Biochemist: The target is a YdcF family protein from Bacillota: MTEILLIFIGYGTLVHLKMSRSLVHKVDESITCLLILGAQLKNDEPSSMLQARLEKAAHVLKQYPHLKVIVSGGKGDSKKRSEAMVMHDVLIDQFGIEPYRIILEEQAINTFENLKLSKPLLVGNKVLIITNDFHTVRTELLAKRLKIEARTLGVKTPYPKRLKWELREHAAIVKSLVFDKDKIEKNKKPMNV

The starting minibinder is: PSEEEKLEDYERAYYDFGYAHKVQALLIEVVKNSKSEGIRKIAALLIYEIDEAMRKRIEDLAQ

The two are predicted to dock like this:
């Protein structure tokens, strides 16, 4: 077993601990708006992971009625509705969120674009980003590079799916750290689901 | 969070921290024995950062 393997295992352990932290934090009074990251649709409907993000976000929006929310995600492979439009419709139809509170960002095809294209739509100076737990570390890294003052609220991902997505995020984070690029996305579907 | 969610979080942290301590013990051996100054420094940094991540998670659990 080489020293390099032990470094890699150490890095993986660190990231795992950080991803697990985001499950328990609370919305605080400094938050000025929400941002929900989109995810791949199944038959033009939310996946279970996207549905869980929307449910968590709706809970926050009801508790803090002055907050607005940005829903971000493009069409991906679909020619019908963008992920953002699907999220918009679910927030209204299933959760009763007032339409004027929902801001659409419909062009993003990856996490970097979700953040970059939502930045000019942000209300105030501190956003709560809602995504899955395994995705929170890379999301915060990218937000910091874009100079977005952000916190994340991670939605729990059940095992064993959590392990698959966590491993993929480890690789994506390494690429982001090593290359230090503003654009590190290549394919949204595998990275965001 | 419900009492059940809190218990699940405690149990999960117990196993995560046990694993993390074993990994840190291996990283300490890298710090002691590696011929590469760069690898020794990275291993030491990881030991520190893992400690910090565990400490912050303990703070979250204590709330």
């Amino acid at each position: 077993m080489t020293e390099i393997l032990l470094i890699f295992i150490g890095y993986g352990t660190l990231v795992h601990l950080k991803m697990s932290r985001s499950l328990v934090h609370k919305v605080d009074e400094s938050i000025t708006c929400l941002l929900i990251l989109g995810a791949q649709l199944k038959n033009d409907e939310p996946s279970s992971m996207l549905q869980a993000r929307l449910e968590k976000a709706a809970h926050v929006l009801k508790q803090y009625p002055h907050l607005k929310v940005i829903v971000s995600g493009g069409k991906g492979d679909s020619k019908k509705r963008s992920e953002a439009m699907v999220m918009h419709d679910v927030l209204i139809d299933q959760f009763g969120i007032e339409p004027y509170r929902i801001i659409l960002e419909e062009q993003a095809i990856n996490t970097f674009e979700n953040l970059k294209l939502s930045k000019p739509l942000l209300v105030g100076n501190k956003v709560l980003i809602i995504t899955n737990d395994f995705h929170t570390v890379r999301t915060e890294l990218l937000a910091k590079r874009l100079k977005i003052e952000a916190r994340t609220l991670g939605v729990k991902t059940p095992y064993p799916k959590r392990l698959k997505w966590e491993l993929r995020e480890h690789a994506a984070i390494v690429k982001s750290l090593v290359f230090d690029k503003d654009k590190i996305e290549k394919n949204k579907k595998p990275m965001n689901v | 969070p419900s009492e059940e969610e809190k218990l699940e979080d405690y149990e999960r942290a117990y196993y995560d921290f046990g694993y993390a301590h074993k990994v840190q013990a291996l990283l300490i051996e890298v710090v002691k024995n590696s011929k590469s100054e760069g690898i020794r420094k990275i291993a030491a940094l990881l030991i520190y950062e893992i400690d910090e991540a565990m400490r912050k998670r303990i703070e979250d659990l204590a709330q």

Structural biologist: All the structures and binding effects here are computed, and only experiments could confirm them.

Biochemist: The first round makes E8D, L27V and I50N in the binder. What happens?

Structural biologist: E8 forms a salt bridge with target K156, L27 grazes target L6, I7 and G10, and I50 rests against target G10, T13 and L14. Predicted binding is about unchanged, so the starting design remains the parent. D8 keeps the bridge, and N50 hydrogen-bonds to the backbone of target G10 and L14, perhaps offsetting lost hydrophobic contact.

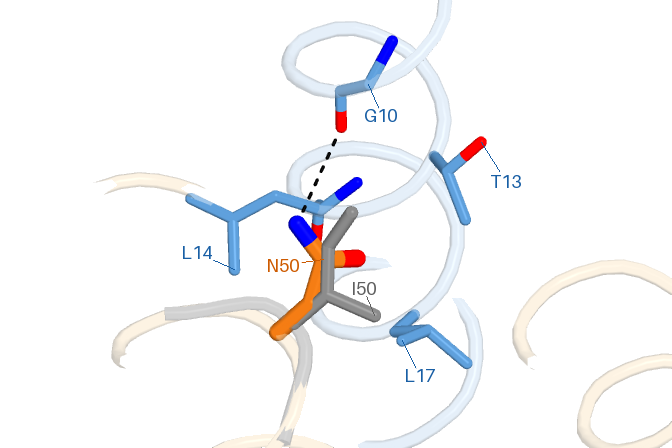
I50N beside target G10, T13, L14 and L17, with the old side chain gray, the new one orange and target residues blue. Only one of the repeated predictions is pictured each time, with dashes for its possible hydrogen bonds; the description keeps to bonds found in a majority of the models.

Biochemist: What about E8Y, L27Y and E49L?

Structural biologist: Besides the same E8 and L27, this replaces E49, which lies against target L14. The set is predicted to destabilize the complex greatly and is dropped. No reliable pose emerges, so contacts cannot tell us which substitution is responsible.

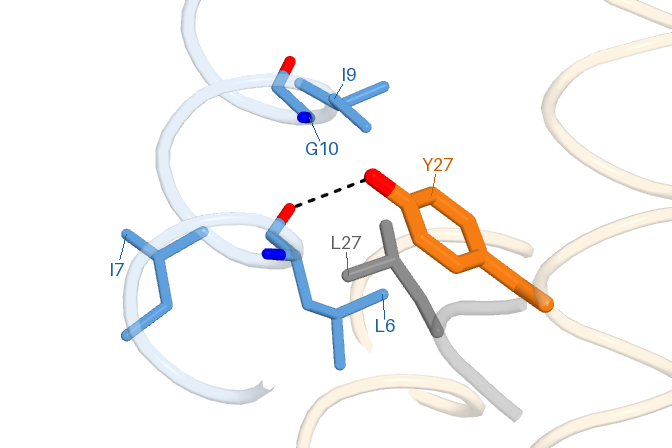
L27Y with target L6, I7, I9 and G10.

Biochemist: And A20L alone?

Structural biologist: A20 just brushes target T13 and L17. Leucine is expected to hurt badly, so alanine stays. The binder can no longer be placed with confidence, possibly because a larger side chain keeps the helices from sitting close together.

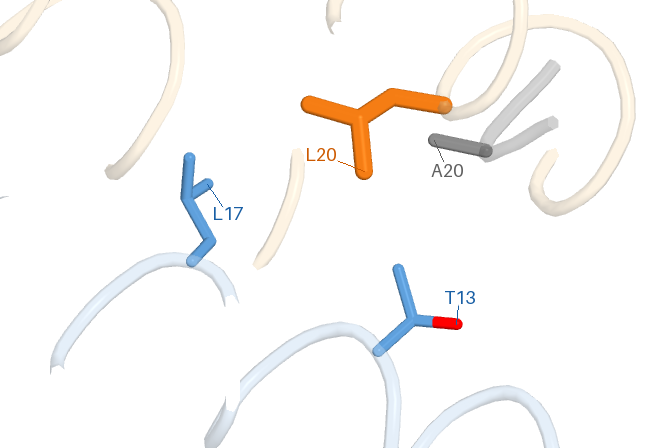
A20L near target T13 and L17.

Biochemist: How does M54L fare?

Structural biologist: M54, on the binder's second helix, touches target L17. The substitution is predicted to stabilize the complex and enters the parent. L54 still meets target L17, while binder P1 reaches target V24 and binder R12 reaches target S20 and L23, although some other contacts lapse. The less flexible leucine may seat the binder a little differently.

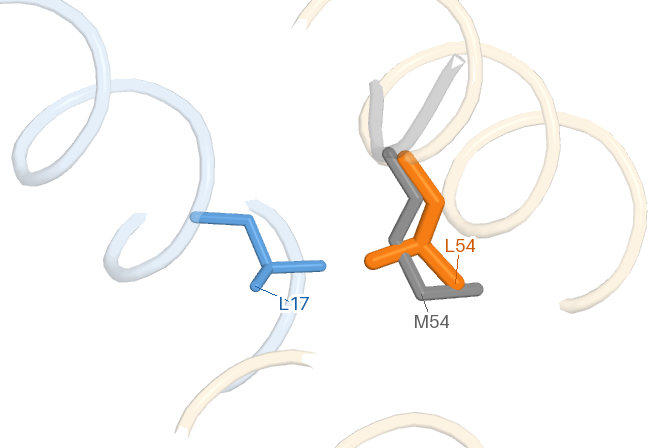
M54L at target L17, with the old binder overlaid on the new pose.

Biochemist: What does P1N do?

Structural biologist: P1 now rests on target V24 and K26. Asparagine brings a predicted loss and is not kept. It finds no lasting partner, and binder R12 and R57 lose their hydrogen bonds to target S20. Proline's nonpolar ring may help settle this end of the binder.

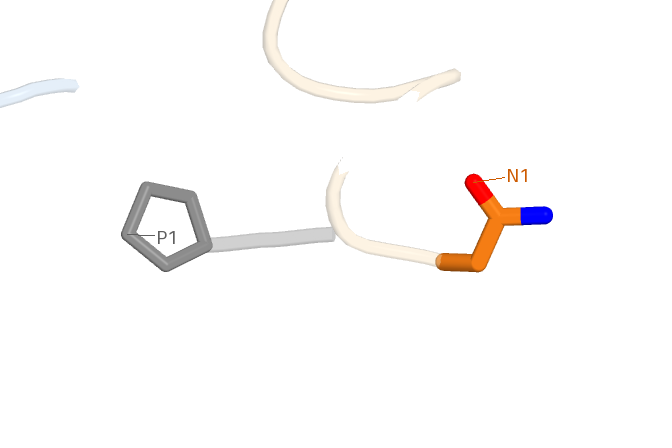
P1N, with the old binder overlaid on the new pose and no target residue near enough to draw.

Biochemist: What about A53E, R57F and D60E?

Structural biologist: A53 touches target L17. R57 hydrogen-bonds to target S20 and leans on target R21, and D60 pairs with target R21 and R151. The combination is computed to be favorable and becomes the parent. E53 lies along target L14 and L17 and forms salt bridges with target K18 and R21. F57 covers target S20, R21 and V24, while E60 keeps both bridges and adds target H25. Long acidic side chains and an aromatic ring plausibly suit this basic, partly hydrophobic stretch, but no single substitution can take the credit.

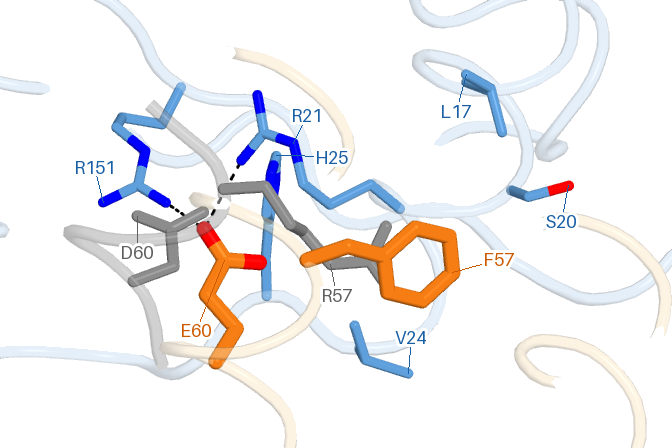
D60E and R57F among target L17, S20, R21, V24, H25 and R151.

Biochemist: And I50L?

Structural biologist: I50 sits against target T13 and L14. The computed effect is neutral, and the parent keeps isoleucine. Leucine meets the same residues, suggesting that either shape fits.

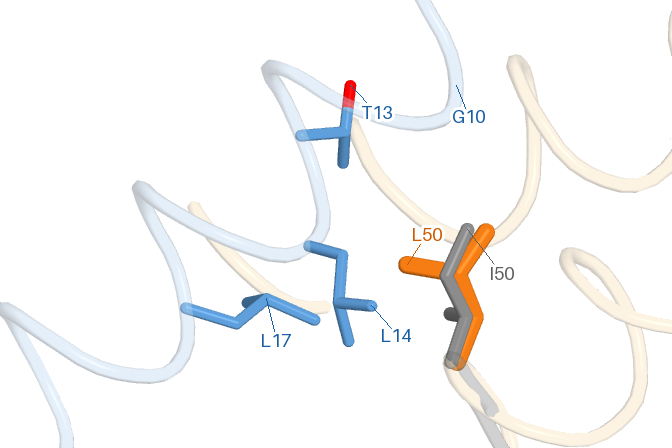
I50L beside target G10, T13, L14 and L17.

Biochemist: What comes of A25S, E29K and K56E?

Structural biologist: A25 and E29 have no persistent target contact, and K56 lies close to the like-charged target R21. Predicted stability hardly moves, so the parent stands. E56 does form a salt bridge with target R21, but binder Q63 leaves target K26. The contacts don't settle why the better charge match brings no net gain.

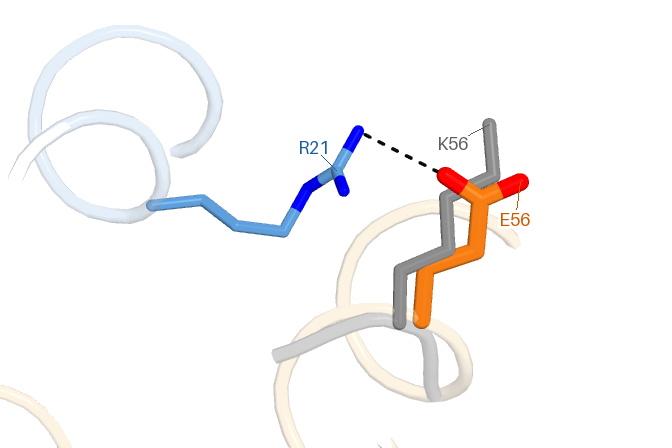
K56E next to target R21.

Biochemist: How about E8W, D9W and A20F?

Structural biologist: E8 pairs with target K156, D9 touches target V24, and A20 now rests on target L17. The predicted loss is large, and none is retained. W8 gives up the salt bridge, W9 spreads over target S20, L23 and V24, and F20 meets target T13 and L17. Binder D16 loses its hydrogen bond to target H16, so the added bulk may displace the first helix.

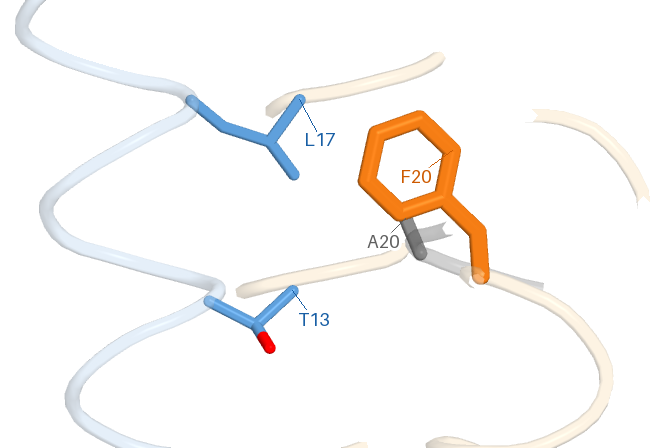
A20F with target T13 and L17.

Biochemist: The next round has V23E, L46E and E60D. What is the result?

Structural biologist: V23 contacts target I9, L46 covers target I7, G10 and Y11, and E60 reaches target R21, H25 and R151. Together these substitutions are expected to hurt, so they are set aside. E23 and E46 hydrogen-bond to the target backbone at G10 and Y11, respectively, which probably fails to repay burying charges on a hydrophobic surface. The shorter D60 also loses target H25 and R151.

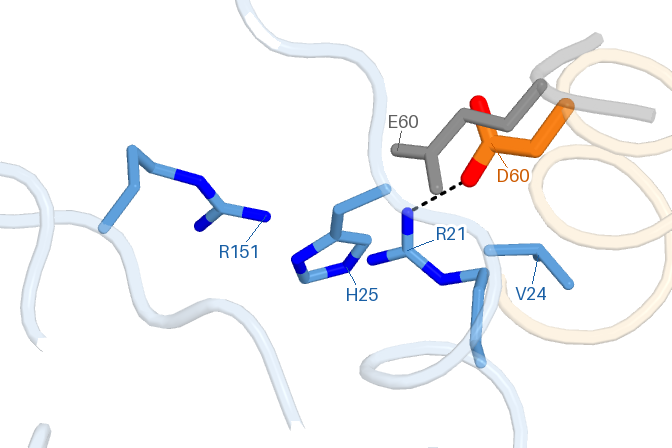
E60D near target R21, V24, H25 and R151.

Biochemist: What does A20L do in the current parent?

Structural biologist: Here A20 sits against target L17. Leucine is again computed to be strongly unfavorable and is discarded. It touches target L17 too, but binder D9, R12 and V23 lose their contacts with target V24, L23 and I9. Every design with a larger residue here fares much worse, which suggests a tight space.

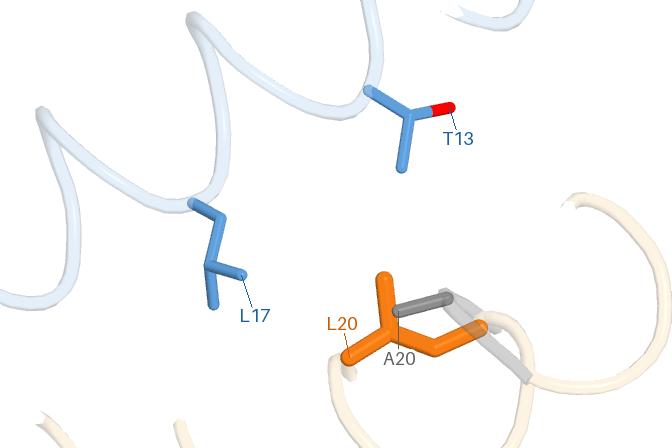
A20L beside target T13 and L17.

Biochemist: And Y19F?

Structural biologist: Y19 lies on target T13. No real change is predicted, and tyrosine stays. Phenylalanine preserves that contact, so the hydroxyl appears dispensable.

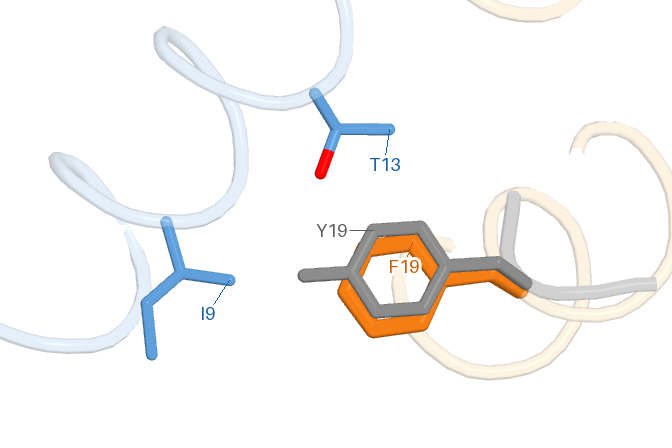
Y19F with target I9 and T13.

Biochemist: What about A25S by itself?

Structural biologist: A25 has no regular partner on the target. Serine is expected neither to help nor to hurt, leaving the parent as it is. It finds no partner either, consistent with a position outside the interface.

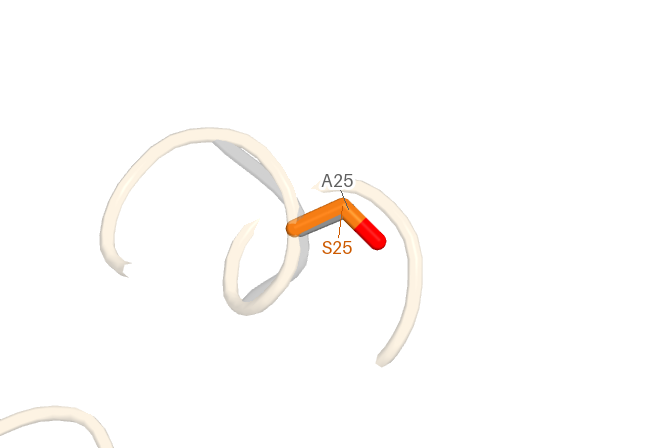
A25S, with no target residue close enough to show.

Biochemist: How does Y19S compare with the parent?

Structural biologist: This removes the ring that lies on target T13. It is predicted to destabilize the complex and is not adopted. Serine makes no sustained contact, and binder D9 and R12 shift from target V24 and L23 toward target K156 and Y159. Since phenylalanine is tolerated, the ring's packing is probably what matters.

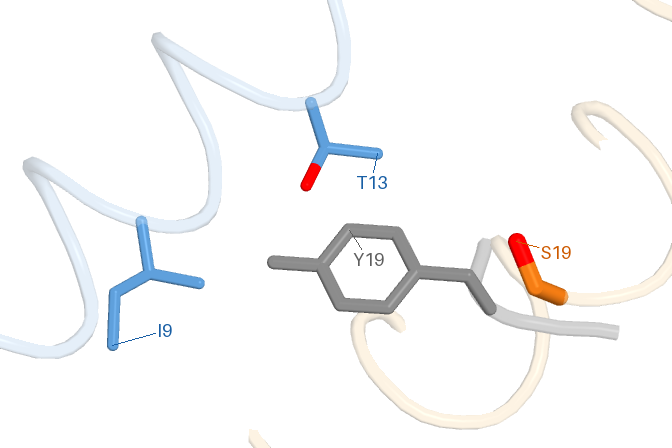
Y19S near target I9 and T13.

Biochemist: What happens with E8P, S34F and E53M?

Structural biologist: E8 bridges to target K156, S34 hydrogen-bonds to target E3, and E53 pairs with target K18 and R21. A large predicted loss leaves the parent in place. P8 disengages, while F34 and M53 still touch the target but lack those polar bonds. Proline may also distort the first helix, though these effects cannot be separated.

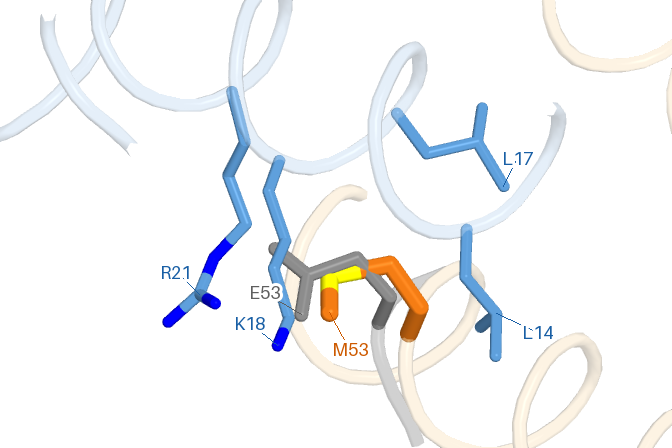
E53M among target L14, L17, K18 and R21.

Biochemist: And Y19W, F57W and E60Q?

Structural biologist: Y19 meets target T13, F57 covers target S20, R21 and V24, and E60 pairs with target R21 and R151. The set is computed to be unfavorable and goes no further. W19 and Q60 hydrogen-bond to target T13 and R21, respectively, but position 60 loses its salt bridges, and binder W57 and L61 miss target V24. The new bonds may not cover those losses.

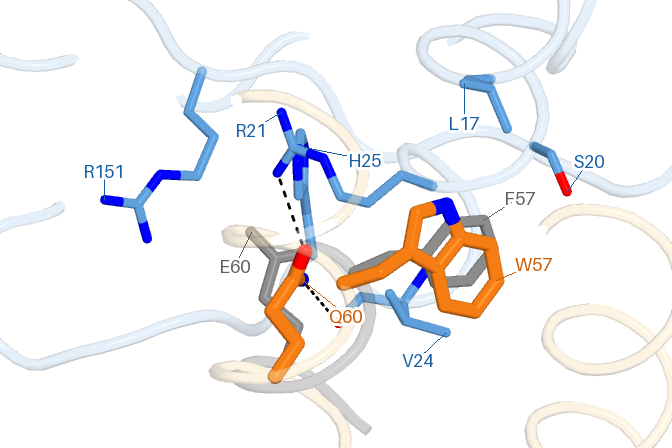
E60Q and F57W with target L17, S20, R21, V24, H25 and R151.

Biochemist: What about S34A, E49I and F57L?

Structural biologist: S34 hydrogen-bonds to target E3, E49 touches target L14, and F57 spans target S20, R21 and V24. Predicted binding is about level, so the parent is kept. A34 and I49 still touch the same partners, while L57 retains only target R21. In this combination, neither the serine hydrogen bond nor the aromatic ring seems essential.

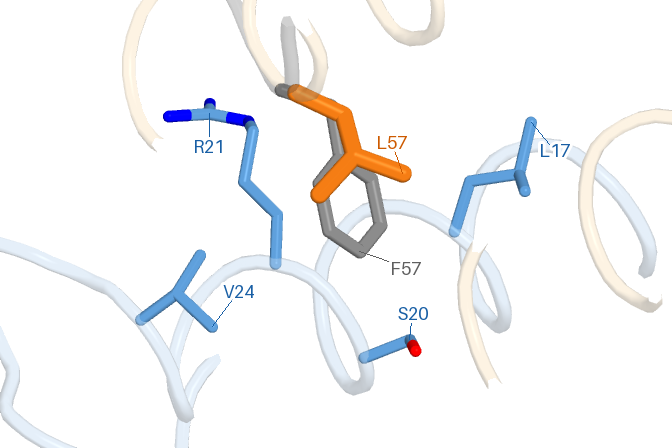
F57L beside target L17, S20, R21 and V24.

Biochemist: Which design is best overall?

Structural biologist: The one carrying A53E, M54L, R57F and D60E, a large predicted gain over the start, with a confidently modelled interface: PSEEEKLEDYERAYYDFGYAHKVQALLIEVVKNSKSEGIRKIAALLIYEIDEELRKFIEELAQ

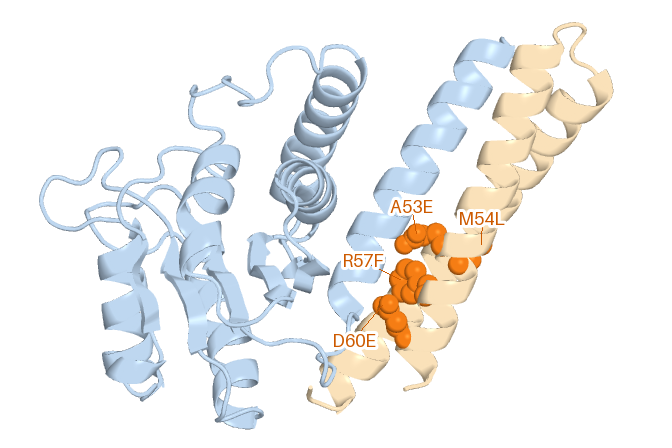
The final complex, with the target pale blue, the binder pale orange and side chains that differ from the start as orange spheres.

Biochemist: So what does this target want from a binder?

Structural biologist: The predictions favor two helices lying along the target's N-terminal helix. Its largely hydrophobic stretch from L6 to L17 suits nonpolar side chains at binder V23, L26, V30, I42, L46, I50 and L54, with a ring at binder position 19 and a small alanine at 20. Binder D16 supplies hydrogen bonds to target H16 and S20.

The target's basic residues favor acidic partners: binder E53 for target K18 and R21, binder E60 for target R21 and R151, and an acid at binder position 8 for target K156. Phenylalanine or leucine at binder position 57 can lie against target R21.

The clearest things to avoid in the binder are bulk at 20 and loss of the ring at 19. The predictions also disfavor acids at 23 and 46 and removing the charges at 8, 53 or 60, although that evidence comes only from combined substitutions.